A phenylalanine on a β-strand, with two arginines nearby, marks the site considered here on NADH:ubiquinone oxidoreductase intermediate-associated protein 30 domain-containing protein from Tigriopus californicus. The binder was a nanobody, numbered sequentially along its chain. All structures and outcomes were model predictions, and experiments might show otherwise.

Target sequence: MIELPLLLLTWLGSGALLTSSSELTNEMVVKDMSDFDFGQIDNLDGWFESSDTVREPGKSKASFVLQKTQVFQRAIFFSVLNPQENGAGFAGYRVGTDLDLSAVNGLQIRCRSQGSATHYKILLRDESSITGDGSFEAVFQPSSESFTETQVPFSEFKFYYRGQVQPDHEPLDRSKILSIGLQVFGGVYSEFKQSGASALEIDWIKTV

Starting nanobody: EVQLVESGGGLVQAGGSLRLSCVASGIILGGFFTAWYRQPPGNERDWVATIFSKRTLYADSVKGRFTVSRDNAKNTLYLQMNSLEPEDTATYYCWDDKHAIWGQGTLVTVSS

Predicted starting complex, target first:
């Protein structure tokens, strides 16, 4: 629950009327880890799908929504993973960030999995990984029976380019995290062969 | 149709300047990384500059000489290239990460 003084909100709002159209239309960036408290936020603005369907053979897809019921609110990452022989086999969602996580040791995600997938990734990008197709990736295995808090230390993230680890890549710069993503995967080059429909129910992502 | 179209390339002498433009249609630039890459003759495509959320990033080889900018009202990405050197000779490409699309490129030739 965020409680702000009404007077501060109104005068900040009036000042925003002078904002250029470029600032109003496209700068949806997570600047605080509280935007990953899916029980408390209003929307998932800034999140977008990043699945193999943008490639010609790709047939995997995903959606990412806030589910609100009478008793809870959380995010649901739905996916249909449909690996193809030519290497396509991932579905995911990403959001742009402006985060300095240099004072913490990793991420923690409170979640539960449903359906066929048992292995998911968190993907991170920093300044060194904005050069195209690469990202820092760590695999985690959610519980299927109950919500659990899974730790994903930064030390477990490795740099991948087109599914292949790049051990000579410079380390993740935790002071400049520019993107966070969630992915289900199972293509022909994947260690974990997965396919079919799945959901990841997520209460929050926090630092540890 | 979704496309990125670069323009502004050409022949320039060392020490000169060029301004490249990349106009998007069918998509809105922004909301994630947009970037310039370049491919020197006979070589692989190299990253040049990226802009996202008012933050700009540059390859070491172009820092201080090149400036990337984006005009969201015109749906256009720019690259201002100053103090050009012969090693800047390349085909320059626009990249939109959110939509995973490349432009077709514009040739820049820097003569000594």
């Amino acid at each position: 629950m965020i409680e702000l003084p009404l007077l501060l909100l109104t005068w900040l709002g009036s000042g925003a009327l002078l904002t250029s159209s470029s600032e109003l239309t496209n700068e949806m960036v997570v600047k605080d880890m509280s935007d990953f408290d899916f029980g408390q936020i209003d929307n998932l603005d800034g999140w977008f799908e990043s699945s193999d369907t943008v490639r010609e053979p790709g047939k995997s897809k995903a959606s990412f929504v806030l589910q609100k019921t009478q008793v809870f609110q959380r995010a649901i990452f739905f996916s249909v993973l449909n690996p193809q022989e030519n290497g396509a086999g991932f579905a995911g969602y990403r959001v742009g960030t402006d985060l300095d996580l240099s004072a913490v040791n990793g991420l923690q995600i409170r979640c539960r999995s449903q359906g066929s997938a048992t292995h998911y990734k968190i993907l991170l990008r920093d300044e060194s990984s904005i050069t195209g197709d690469g990202s820092f990736e760590a695999v985690f295995q959610p519980s299927s029976e109950s919500f659990t808090e899974t730790q994903v230390p930064f030390s477990e993230f490795k740099f991948y380019y087109r599914g292949q680890v790049q051990p000579d890549h410079e380390p993740l710069d935790r002071s400049k995290i520019l993107s966070i993503g969630l992915q289900v995967f199972g293509g022909v080059y994947s260690e974990f062969k997965q396919s079919g429909a799945s959901a990841l129910e997520i209460d929050w992502i926090k630092t540890v | 149709e979704v496309q990125l179209v670069e323009s502004g390339g050409g022949l320039v002498q060392a020490g000169g300047s060029l301004r490249l433009s990349c106009v998007a249609s069918g998509i809105i630039l922004g909301g994630f990384f947009t970037a310039w890459y370049r491919q020197p003759p006979g070589n692989e495509r190299d990253w040049v500059a990226t802009i996202f959320s008012k933050r700009t990033l540059y390859a070491d080889s172009v820092k201080g000489r090149f400036t990337v900018s984006r005009d969201n009202a015109k749906n256009t990405l720019y690259l201002q290239m100053n103090s050009l050197e012969p090693e800047d000779t390349a085909t320059y490409y626009c990249w939109d990460d959110k939509h995973a699309i490349w432009g077709q490129g514009t040739l820049v030739t820097v003569s000594s």

In the starting model, binder F32 in CDR1 lay against that phenylalanine, target F48, while binder F33 rested on target R125, I130 and L178. Binder R55 in CDR2 formed a salt bridge with target D98, and binder D97 in CDR3 paired with the target arginines R94 and R125. This was the first working design.

## Trial 1

F32V+R55Y ranked far lower than the starting design. The variant could not be placed reliably on the target. It gave up both the ring that lay against target F48, R94, G96 and S179 and the charge that paired with target D98, and either loss could have been responsible.

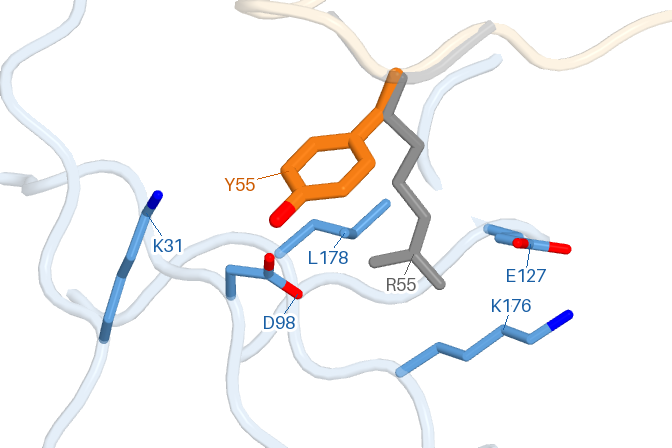
R55Y near target D98, K176 and L178, with the variant laid onto the earlier pose (old side chain gray, new one orange, target residues blue). In every panel, a dashed line is a polar contact in that particular model; the text counts only contacts that most of the models share.

## Trial 2

With K98R+A100K the modelled interface improved, and the pair entered the working design. In CDR3, R98 leaned on target F48 as the lysine had. A100 had lacked a steady partner, whereas K100 formed a salt bridge with target D133, although it also approached the like charges of target R94 and R125. The new bridge may have outweighed that repulsion, but neither edit was tested alone.

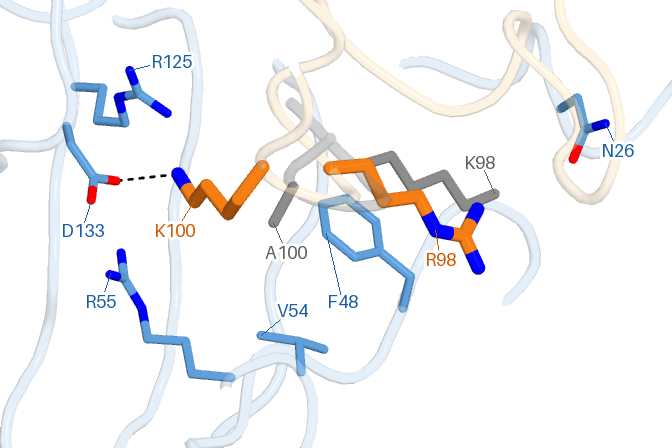
K98R+A100K with target F48, R125 and D133.

## Trial 3

K100Y left the ranking about level and was not kept. The tyrosine hydrogen-bonded to target D133 and lay against it and the target's own R55. Losing the salt bridge may have been balanced by this packing and by relief from the neighbouring positive charges.

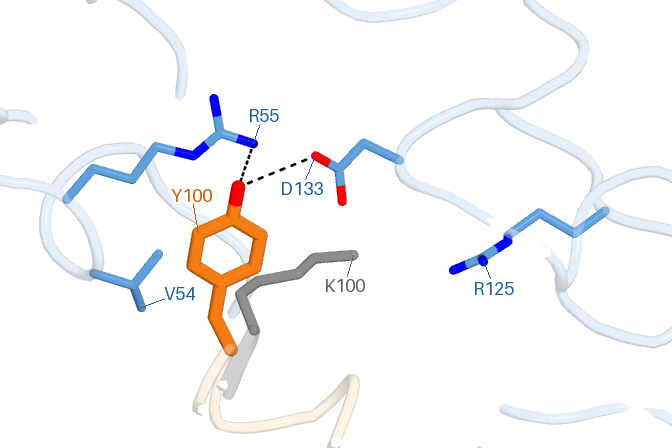
K100Y with target V54, R55, R125 and D133.

## Trial 4

The binder edit R55N was predicted to bind far worse. Arginine had paired with target D98 and rested on target L178, while the shorter, neutral asparagine offered only a hydrogen bond to target K176. This suggested that the position needed length, positive charge or both.

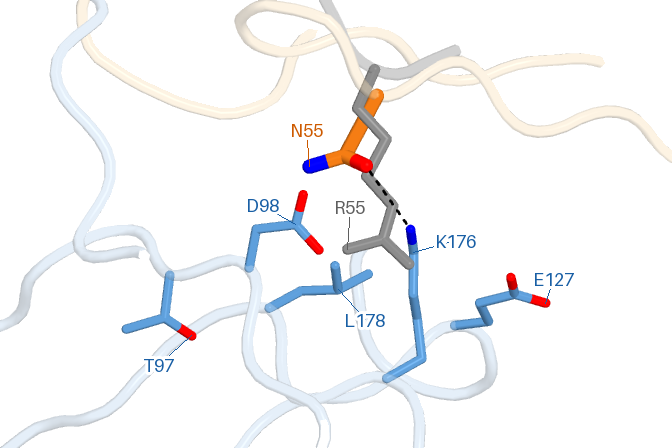
R55N with target D98, K176 and L178.

## Trial 5

G31S ranked higher and was carried forward. In CDR1, glycine had grazed target N26 and F48, and serine only brushed F48. Elsewhere, some CDR2 packing on target G96 and I130 was lost, so the contacts did not explain the gain.

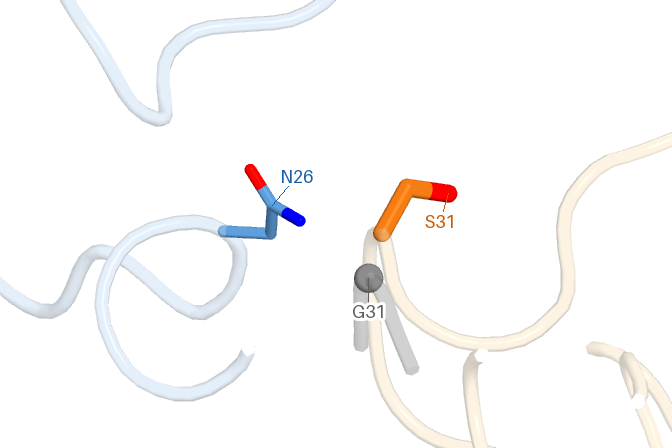
G31S beside target N26.

## Trial 6

G30T+F32V caused the modelled interface to deteriorate sharply. G30 had only skimmed target N26 and E27, and F32 had lain on target F48; the variant found no dependable placement. A second failure involving F32V hinted that valine was too small to replace the ring, though the lost glycine flexibility could also have mattered.

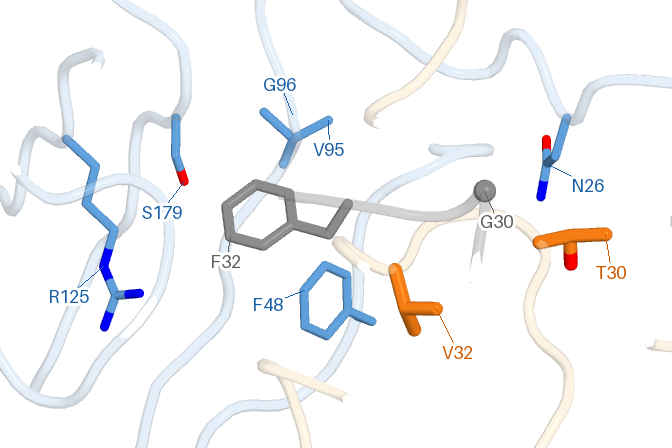
G30T+F32V with target N26, F48, G96 and S179.

## Trial 7

S31V+S53A ranked far below the working design. V31 made only glancing contact with target T25 and F48, and A53 kept a light touch on target V29 while losing that on E27. Both edits removed a hydroxyl, which may have been unfavorable at such loosely packed positions, but the small contact changes did not account for so large a drop.

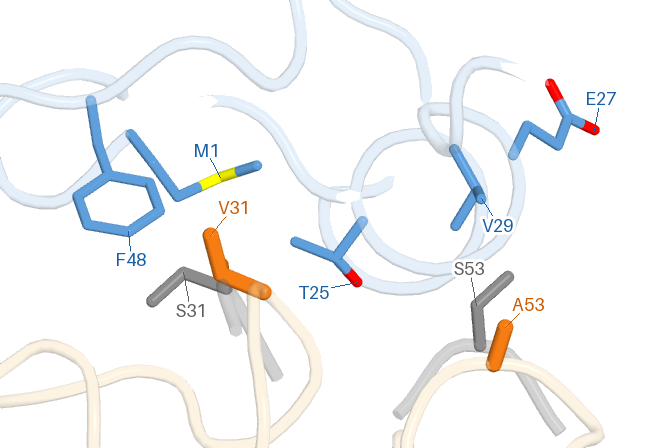
S31V+S53A with target T25, E27, V29 and F48.

## Trial 8

S31T+F52H was predicted to bind better and became the working design. The pose shifted, and T31 settled against target M28. In CDR2, F52 had rested on target E27 and V29; H52 fitted against target V29, G96 and L178 and hydrogen-bonded to the backbone of T97 and L178. Histidine combines a flat ring with polar nitrogens, which plausibly suited this accessible backbone, although its share of the gain could not be separated from threonine's.

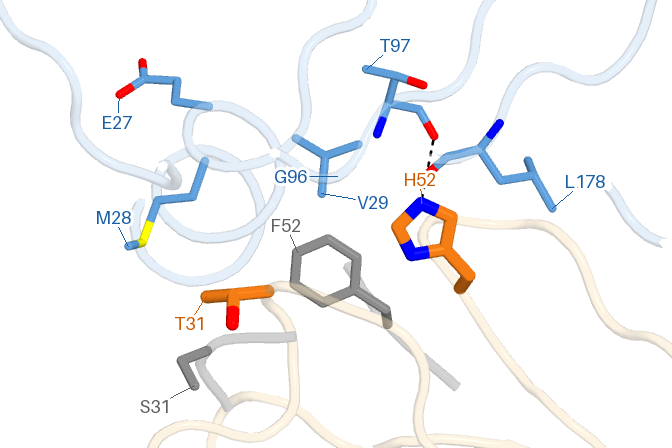
S31T+F52H with target M28, V29, T97 and L178.

## Trial 9

After S53G+R98L, the modelled interface deteriorated greatly. Binder S53 had by now formed hydrogen bonds to target K31 and D98, which glycine lost. L98 kept the contact with target F48 and extended it to E49, S50 and R94, but the pose moved and binder F32 left target F48 and G96. The added CDR3 contacts apparently did not make up for those lost in the other loops.

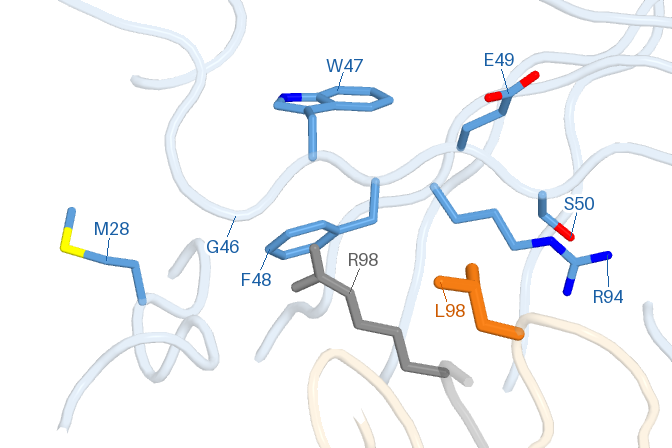
R98L with target F48, E49, S50 and R94.

## Trial 10

F33Y+H52I ranked much lower. In a shifted pose, Y33 gained a hydrogen bond to the backbone of target L178 but no longer lay against target R125. I52 retained only target V29, as its side chain could not supply histidine's hydrogen bonds. That loss was a plausible cause, though the added hydroxyl at position 33 may have contributed.

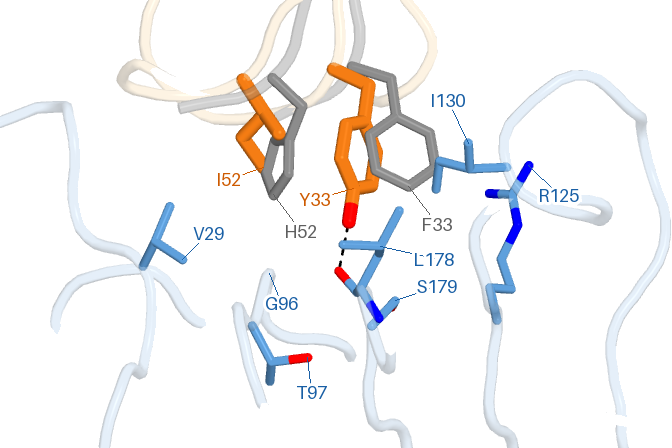
F33Y+H52I with target V29, T97, R125 and L178.

## Trial 11

Far worse binding was predicted for T31F+T50V. Binder T31 had rested on target M28 and binder T50 on target I130, and without them no convincing arrangement emerged. Since valine is close to threonine in size, crowding by the new phenylalanine seemed the likelier explanation, but it was not isolated.

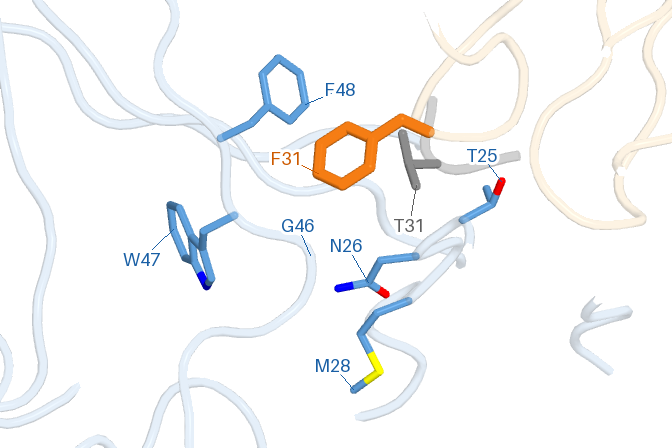
T31F with target T25, M28 and F48.

## Trial 12

G30Y+R98Q made no clear difference to the ranking, and the working design stood. Y30 lay against target N26, where glycine had made only faint contacts nearby, and Q98 preserved the packing on target F48. Unless the edits offset each other, position 98 did not need a positive charge.

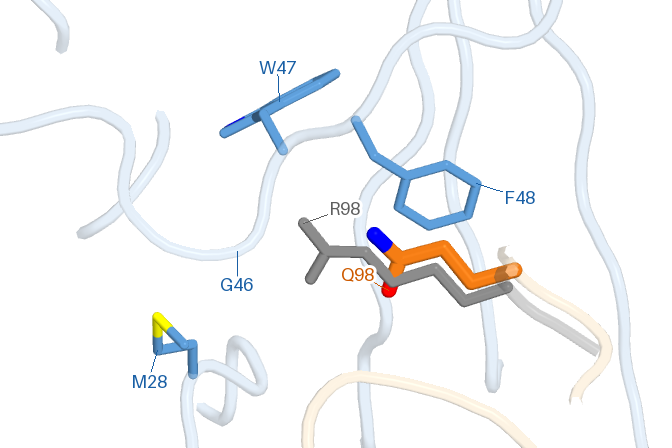
R98Q with target G46, W47 and F48.

## Trial 13

The modelled interface deteriorated with F32L+F33M. As the pose shifted, L32 moved from target F48, G96 and S179 to E27 and V29. M33 kept target I130 but exchanged R125 and L178 for F48 and R94. Hydrophobic character alone seemed insufficient to hold the loop where the paired rings had held it.

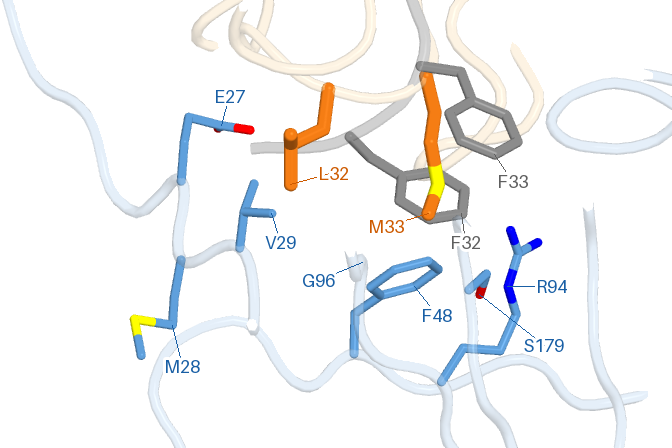
F32L+F33M with target E27, V29, F48 and R94.

## Trial 14

T31I ranked lower. Both side chains lay against target M28, so the contacts gave no reason. Isoleucine keeps threonine's branching but is larger and lacks the hydroxyl, and a preference for a small polar residue would fit the other variants at this position.

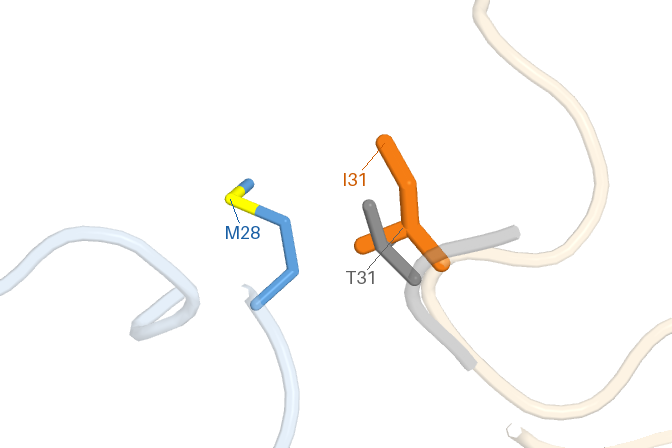
T31I beside target M28.

## Trial 15

F32Y improved the modelled interface and was adopted. The ring stayed against target F48, G96 and S179, while the new hydroxyl hydrogen-bonded to target R125 and S179. The gain probably came from engaging polar groups at the edge of the patch without giving up aromatic packing.

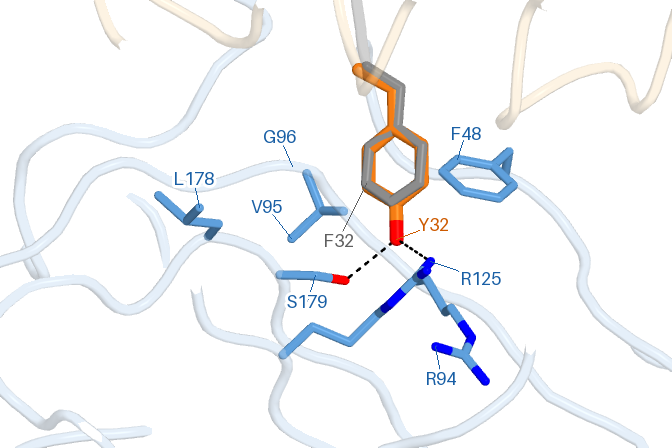
F32Y with target F48, G96, R125 and S179.

## Trial 16

Y32W+R55Y was predicted to bind far worse, and its position on the target was uncertain. Tryptophan lacks tyrosine's hydroxyl and may have been too bulky beside target F48. However, binder R55 also lost its salt bridge to target D98, and trial 4 suggested that replacing this arginine could be enough.

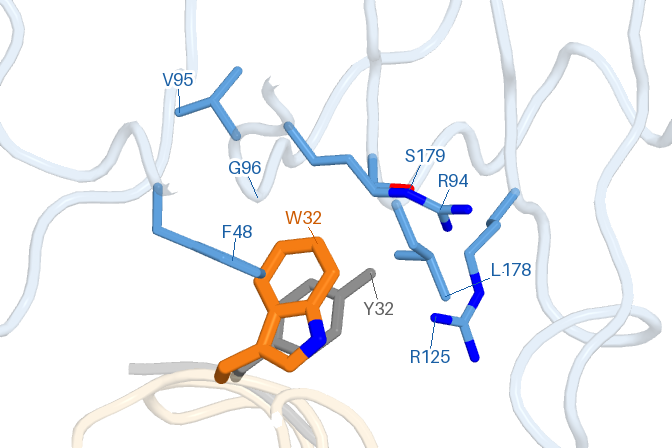
Y32W with target F48, G96, R125 and S179.

## Trial 17

Y32F+D97E ranked about the same as the working design and was not retained. F32 kept the ring packing without the hydrogen bonds, E97 preserved the salt bridge to target R125, and binder R98 gained a hydrogen bond to the backbone of target D45. Given trial 15, either D97E compensated or the hydroxyl's benefit was modest.

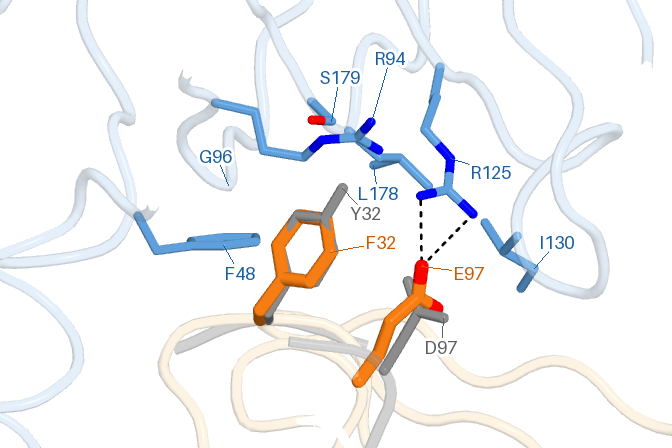
Y32F+D97E with target F48, R125 and S179.

## The final design and the site

The best design came from trial 15. It carried G31T+F32Y+F52H+K98R+A100K, ranked far higher than the start and had a confidently predicted interface.

Final nanobody: EVQLVESGGGLVQAGGSLRLSCVASGIILGTYFTAWYRQPPGNERDWVATIHSKRTLYADSVKGRFTVSRDNAKNTLYLQMNSLEPEDTATYYCWDDRHKIWGQGTLVTVSS

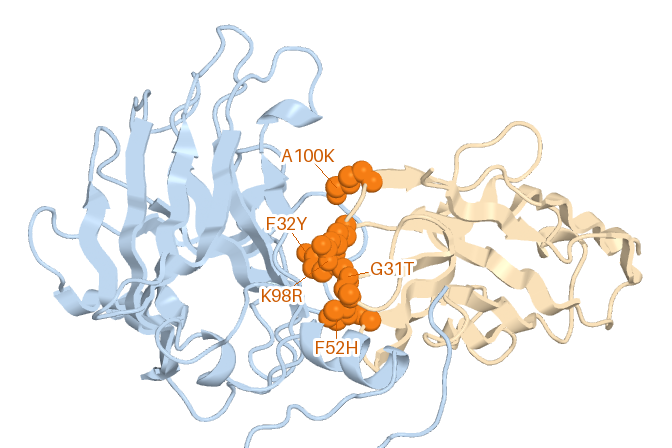
The whole final complex, with the target pale blue, the binder pale orange and side chains that differ from the start as orange spheres.

The predictions favored an aromatic pair in CDR1: tyrosine, or else phenylalanine, at binder position 32 against target F48, and phenylalanine at 33 against target R125, I130 and L178. Beside them, a small hydroxyl-bearing residue suited position 31. In CDR2, the clearest preference was for arginine at 55, opposite target D98. Histidine at 52, bonding to the target backbone, and serine at 53 were also favored, though only on the evidence of paired edits. CDR3 appeared more tolerant, accepting either acid at 97 opposite target R125, arginine or glutamine at 98 on target F48, and lysine or tyrosine at 100 beside target D133.

The predictions disfavored hydrophobic residues at binder position 31 and replacement of binder R55. Less certainly, because other edits accompanied them, they also argued against aliphatic residues or tryptophan at 32 and against removing the hydrogen-bonding side chains at 52 and 53.